# Tuning a minibinder against a GNAT acetyltransferase

The target is a GNAT family N-acetyltransferase from Actinomycetes, possibly a single domain of it. All structures and binding effects here were computed, and none has been tested experimentally.

Target sequence: MVPVRPVAARRRQRGGKPYYRVAHPRSSCQASGVTGAHESEIVLTPLDEPALHRLLEAAVADADPREVMPPVDGPPGWTRARREAFLALHRRRSLDPDTAIETTWVVEVGGRAAGAARLRPVHSTSSVAVEAGVWLCRSVRGRGIGKRVTEVPLEAARDGGAARFIASTTVADTAGRRLLSGAGADLDVRGEDVDASLEL

Starting minibinder, 87 residues: MRERDYAPTPIFIEAPDSSREALLAELARVARRILRLMRRYGAPRAQVWVLGPDGSARRVDVQRTDDGGALRVYLSPDRYVEIPVPR

Co-folded model of the target and the binder:
Amino acid sequence: MVPVRPVAARRRQRGGKPYYRVAHPRSSCQASGVTGAHESEIVLTPLDEPALHRLLEAAVADADPREVMPPVDGPPGWTRARREAFLALHRRRSLDPDTAIETTWVVEVGGRAAGAARLRPVHSTSSVAVEAGVWLCRSVRGRGIGKRVTEVPLEAARDGGAARFIASTTVADTAGRRLLSGAGADLDVRGEDVDASLEL
Amino acid sequence: MRERDYAPTPIFIEAPDSSREALLAELARVARRILRLMRRYGAPRAQVWVLGPDGSARRVDVQRTDDGGALRVYLSPDRYVEIPVPR
């Protein structure tokens, strides 16, 4: 008889802040020397209901739910509960006009959904800042697209008149830290967390 | 109206309170910038994020008028106000 233990993980995730998940060392499947046309066709498309379903399908096939959504109890993987929570999250946060707090784009690579980018408006002193978040499906990480995927939300923030671009990542996410620093952000390392900030 | 008719990036502004007057005053102050953004992207529509002083955010749909001389601000799906934009 296996004893039942109380769940120990009660702390809130950093689920309200956007995070960057743009590279992993195991993205080796695209070393073929394919022409740049497919790799250069990186498009960020505003999220809508059909695009959300394509994004879920991509995430189920090619992402870890722990990396792309707030935690949901249950066994590992894309349970029905996590699939439903993924849809509900994006509907609430970006599609439903009564509850929306952020703008979301689907990252498309070669015409296929392969990740998401988000901008959430927030106050910063006496101006509008935007909190950015980006994640990529595992198979498209490490292929040098993270720079372009970071540049598009950054350009959107500038064009939209935001005064500051901010993002959060972790010390362990070396690729995310390099992308944010390379975009000109100041990094503030606090324990295992990294906060990035850039004046626009 | 199709989703492809929207500028791909939103505009971000603050309003001093949640009143309709404050919203329209702030949109009027930035209306030329909004129209310029829509023209840059070839889109007749855009979304504007409006932050209140309490950190609340709301998203407002706007559209350029056919003659380009005004900005239409949707207060609800079927109600709007037009803000003239001087040339």

The target's site spans strands carrying T103, W105, P121, H123 and V128, a loop around I101, and a helix running through V152 and D159. Each design altered the best binder so far, called the template, and was compared with it.

## Design 1

I11→L + R33→K + R59→T was predicted to be very harmful. Binder R59 had hydrogen-bonded to the backbone of target S94, while I11 and R33 only grazed the target near G160. Threonine may have been too short for that bond, but no reliable pose emerged to check.

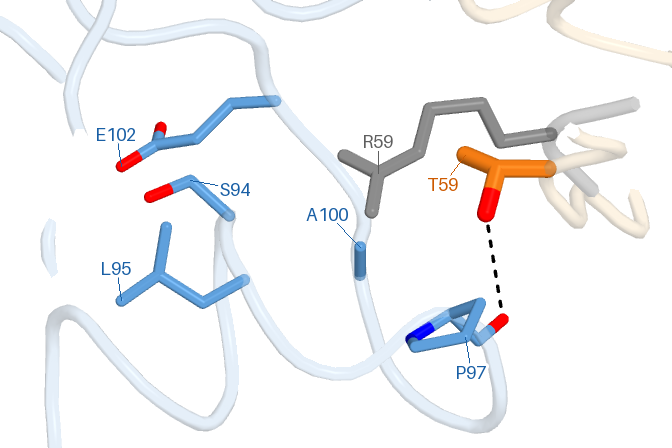
R59→T near target S94, L95 and E102, with the old side chain gray, the new one orange and target residues blue. Dashes in these pictures mark polar contacts in a single prediction; some don't hold up in repeat predictions, and the text doesn't count them.

## Design 2

With L51→F + R59→V, predicted affinity fell sharply. Binder L51, on the second strand, had rested against target P121, V122, H123 and V128. A bulkier ring there or the loss of arginine could have been responsible, but the binding geometry was uncertain.

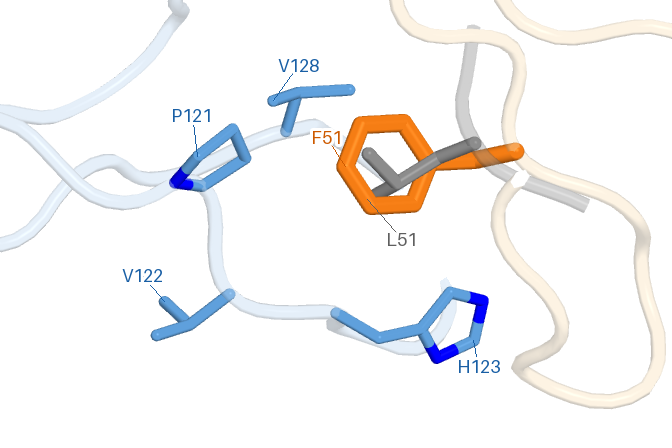
L51→F beside target P121, V122, H123 and V128.

## Design 3

P8→D + R33→N + R40→Y was expected to hurt badly, and gave no dependable pose. Binder P8 had made a backbone hydrogen bond to target W105. R40, on the first helix, had formed a salt bridge with target D159, which uncharged tyrosine cannot do.

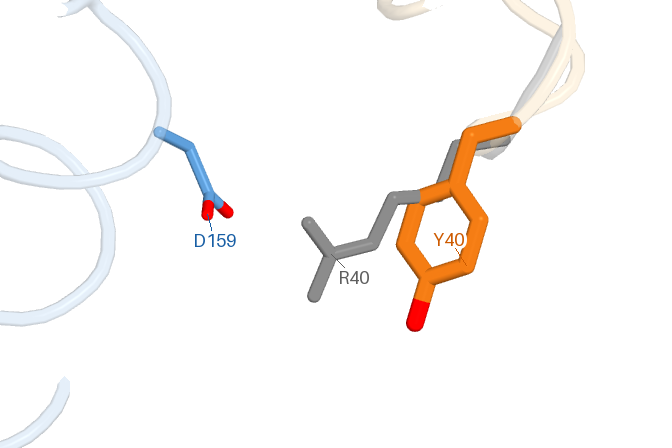
R40→Y overlaid on the earlier pose, near target D159.

## Design 4

Predicted affinity rose with A7→E + P10→L, making this the new template. Binder E7 gained a backbone hydrogen bond to target W105 as P8 lost its own. L10, on the first strand, kept proline's packing on target T103 but not W105.

The pose shifted, and binder Y6 settled against target V152, E155 and A156. Replacing a rigid proline may have let this segment rearrange, though neither change was tested alone.

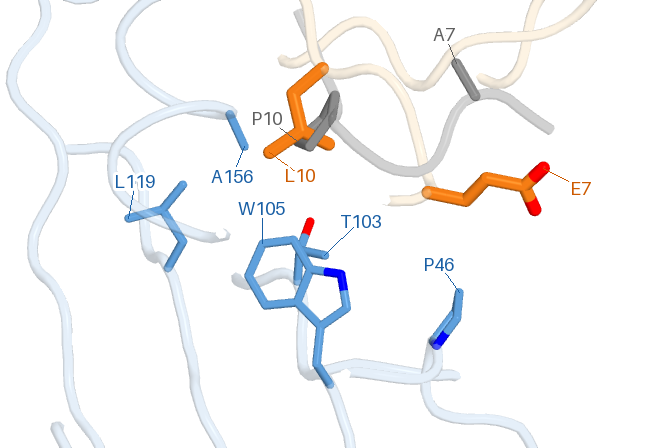
A7→E + P10→L near target P46, T103 and W105.

## Design 5

W49→F + P53→D + A57→V was predicted to be harmless but no better, so the template stayed. Binder F49 still covered target I101, E102 and P121, but lost tryptophan's contact with A100 and hydrogen bond to T103. Binder D53 only brushed target H123. V57 added packing on target I101 and P121, perhaps offsetting the smaller ring.

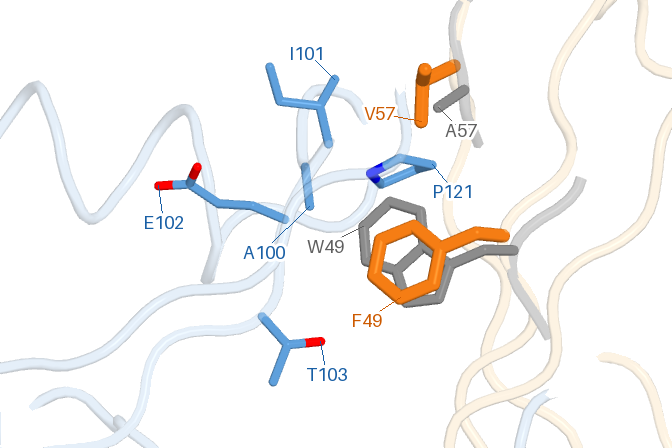
W49→F + A57→V beside target I101, E102, T103 and P121.

## Design 6

R2→P + P53→D + I83→V lowered predicted affinity steeply. None of these positions consistently touched the target before or after, so their contacts offer no explanation. Elsewhere, binder Y6 lost its hold on target E155, A156 and D159 as the pose moved.

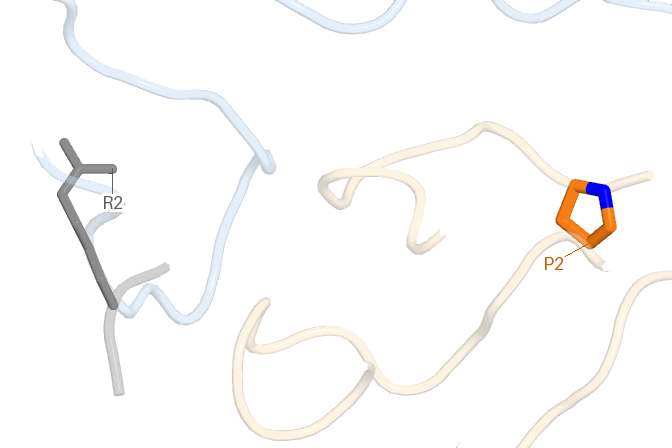
R2→P, with the old binder overlaid on the new pose and no target residue close enough to draw.

## Design 7

L10→N + G52→M was expected to hurt. Binder N10 kept the packing on target T103 and added a hydrogen bond, while M52 preserved the backbone bond to target H123. However, binder E7 lost its bond to target W105, and Y6 let go of A156 and D159. The new polar contact apparently did not make up for these losses.

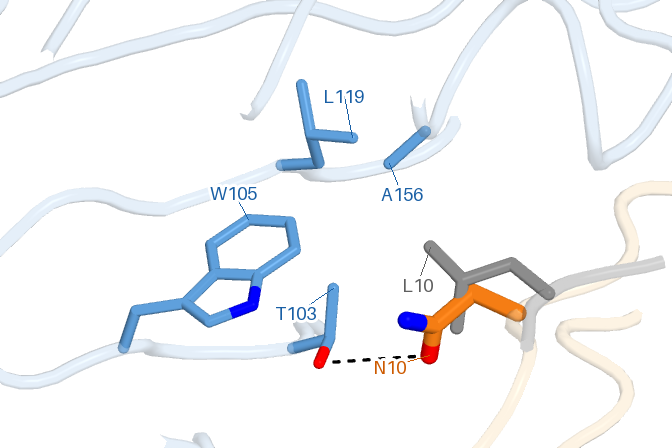
L10→N near target T103, W105 and L119.

## Design 8

F12→T + R59→A was predicted to be highly harmful, with no trustworthy pose. Binder F12 had nestled among target P121, V128, V130, G160 and A162, its backbone hydrogen-bonding to that of G160. Threonine probably could not fill this largely nonpolar patch, though the loss of R59 clouds the comparison.

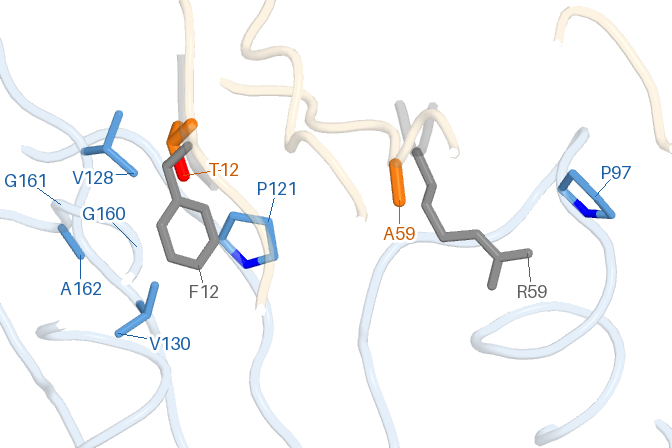
F12→T + R59→A overlaid on the earlier pose, with target P97, P121, V128, V130 and G160.

## Design 9

Under E7→W + E14→D + L51→F, predicted affinity fell. Binder W7 only skimmed target W105 and its neighbors, losing the backbone bond. D14 traded packing on target H123 and V128 for a hydrogen bond to H123. F51 kept all of leucine's partners, so the ring could be accommodated. Binder Y6 left the target helix, a possible source of the decline.

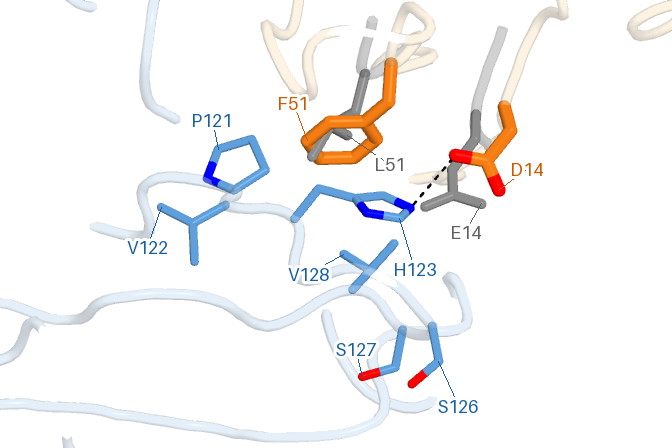
E14→D + L51→F beside target P121, H123, S127 and V128.

## Design 10

P8→A + L10→R + F12→L was expected to hurt severely, and the binder could not be placed reliably. In the template, P8 lay against target P46, T103 and W105, with L10 also on T103. Shrinking P8 and F12 while putting a charge between them plausibly disrupted this run of nonpolar packing.

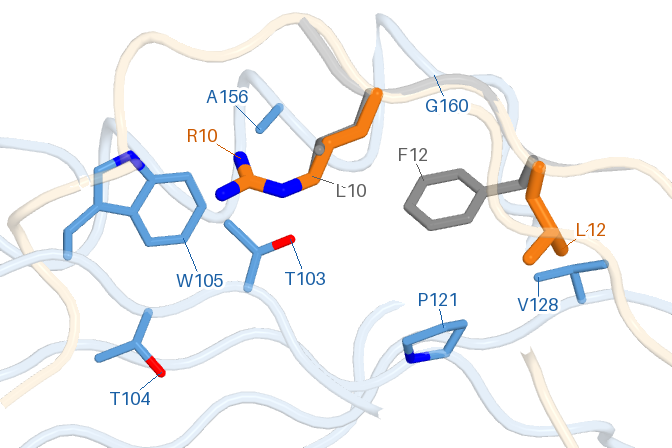
L10→R + F12→L overlaid on the earlier pose, near target T103, W105, P121 and V128.

## Design 11

R4→V + L51→H + G52→L brought a large fall in predicted affinity. Binder position 4 exchanged a salt bridge with target D159 for packing on L44 and V152. The more polar H51 kept target P121 and V128 but lost V122 and H123, and L52 lacked glycine's backbone bond to H123. Loosening this strand may have been costly.

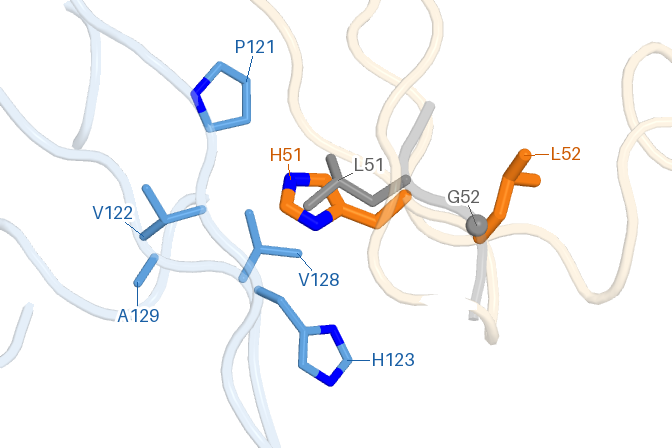
L51→H + G52→L beside target P121, V122, H123 and V128.

## Design 12

Predicted affinity held steady with I11→V + G52→F, and the template was kept. Binder V11, like isoleucine, hardly reached target G160. F52 lost the backbone bond to target H123, while binder L10 gained packing on W105 and R40 a salt bridge with D159. These shifts may have balanced out.

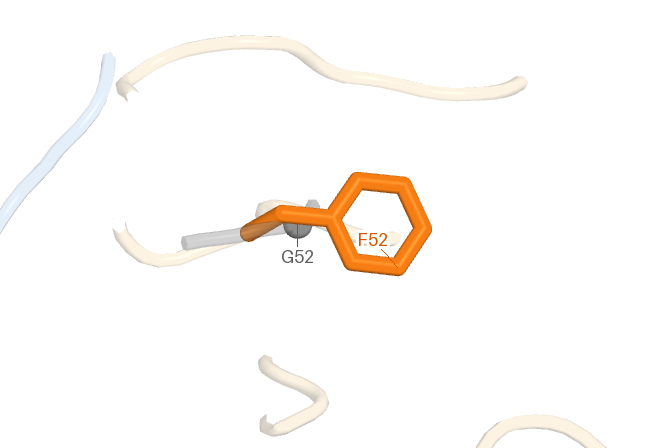
G52→F, with no target residue near enough to draw.

## Design 13

R4→L + I11→N + L51→D was predicted to be strongly harmful and yielded no convincing pose. It removed the arginine paired with target D159 and made the peripheral I11 polar. It also put a charge where leucine had packed on target P121, V122 and V128, probably a poor match for those nonpolar residues.

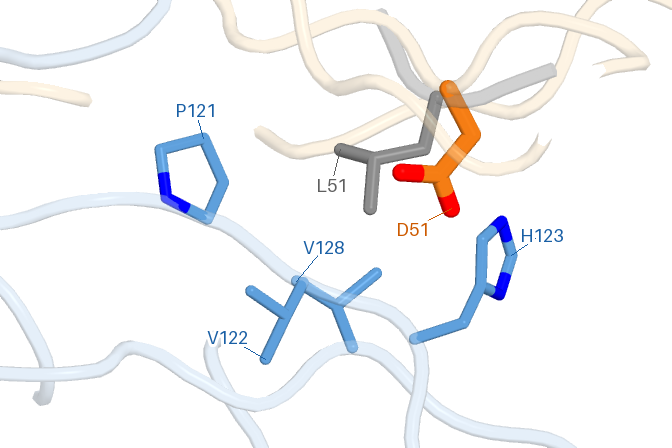
L51→D overlaid on the earlier pose, near target P121, V122, H123 and V128.

## Design 14

L37→E + G52→F + A57→V was expected to help and became the template. Binder V57 packed on target I101 and P121, where alanine had made little contact, and F52 kept the backbone bond to H123. E37 came up against target D159, an unpromising pairing of like charges.

In the shifted pose, binder D5 formed a salt bridge with target R148, though near acidic E155, and Y6 packed on D159. G52→F and A57→V had each appeared in neutral designs, so no single change can take credit.

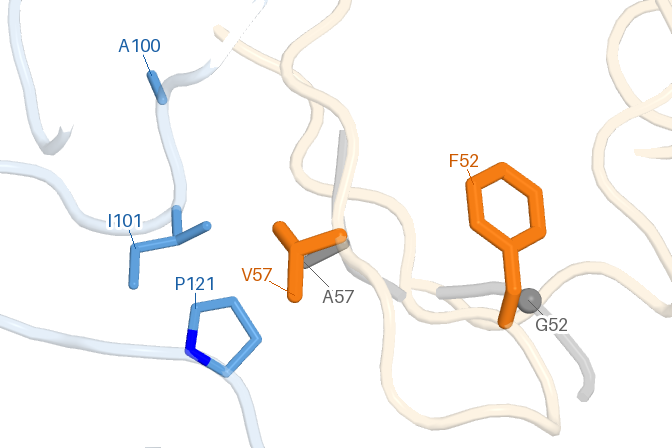
G52→F + A57→V, with target A100, I101 and P121.

## Design 15

P53→A + R59→K was predicted to be harmless, without any gain, and was not kept. Binder A53 retained proline's backbone bond to target H123. K59 lost the bond to target S94, suggesting that this contact was dispensable here.

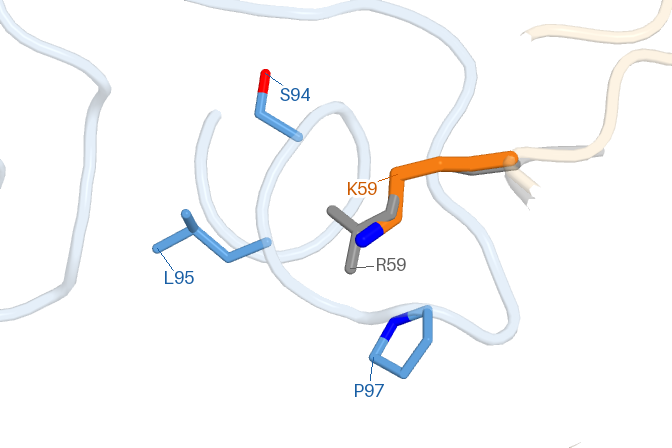
R59→K near target S94, L95 and P97.

## What this target wants

Design 14 was best overall, with a confidently modeled interface and predicted binding far better than the start. It carried A7→E + P10→L + L37→E + G52→F + A57→V.

Final sequence: MRERDYEPTLIFIEAPDSSREALLAELARVARRILREMRRYGAPRAQVWVLFPDGSVRRVDVQRTDDGGALRVYLSPDRYVEIPVPR

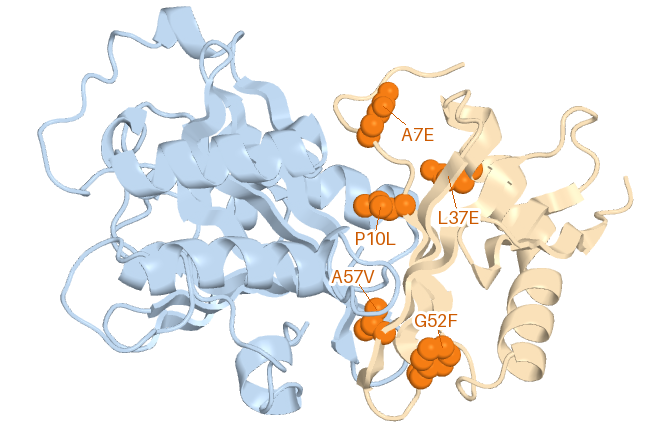
The final complex, with the target pale blue, the binder pale orange and changed side chains as orange spheres.

The predictions favor a nonpolar core on the binder's strands: aromatic F12 against target P121, V128 and V130, leucine at 10 on T103 and W105, and leucine at 51 on V122, H123 and V128. An aromatic at 49 and a small hydrophobe at 57 suit target I101 and P121.

Around that core, they favor binder Y6 lying along the target helix, Y6 and Y41 hydrogen-bonding to D159, and acidic D5 facing R148. Binder positions 7, 12 and 52 bond through their backbones to target W105, G160 and H123, respectively.

They disfavor shrinking F12, putting polar or charged side chains at 10 or 51, and dislodging Y6. Every design combined changes, so these preferences remain inferences.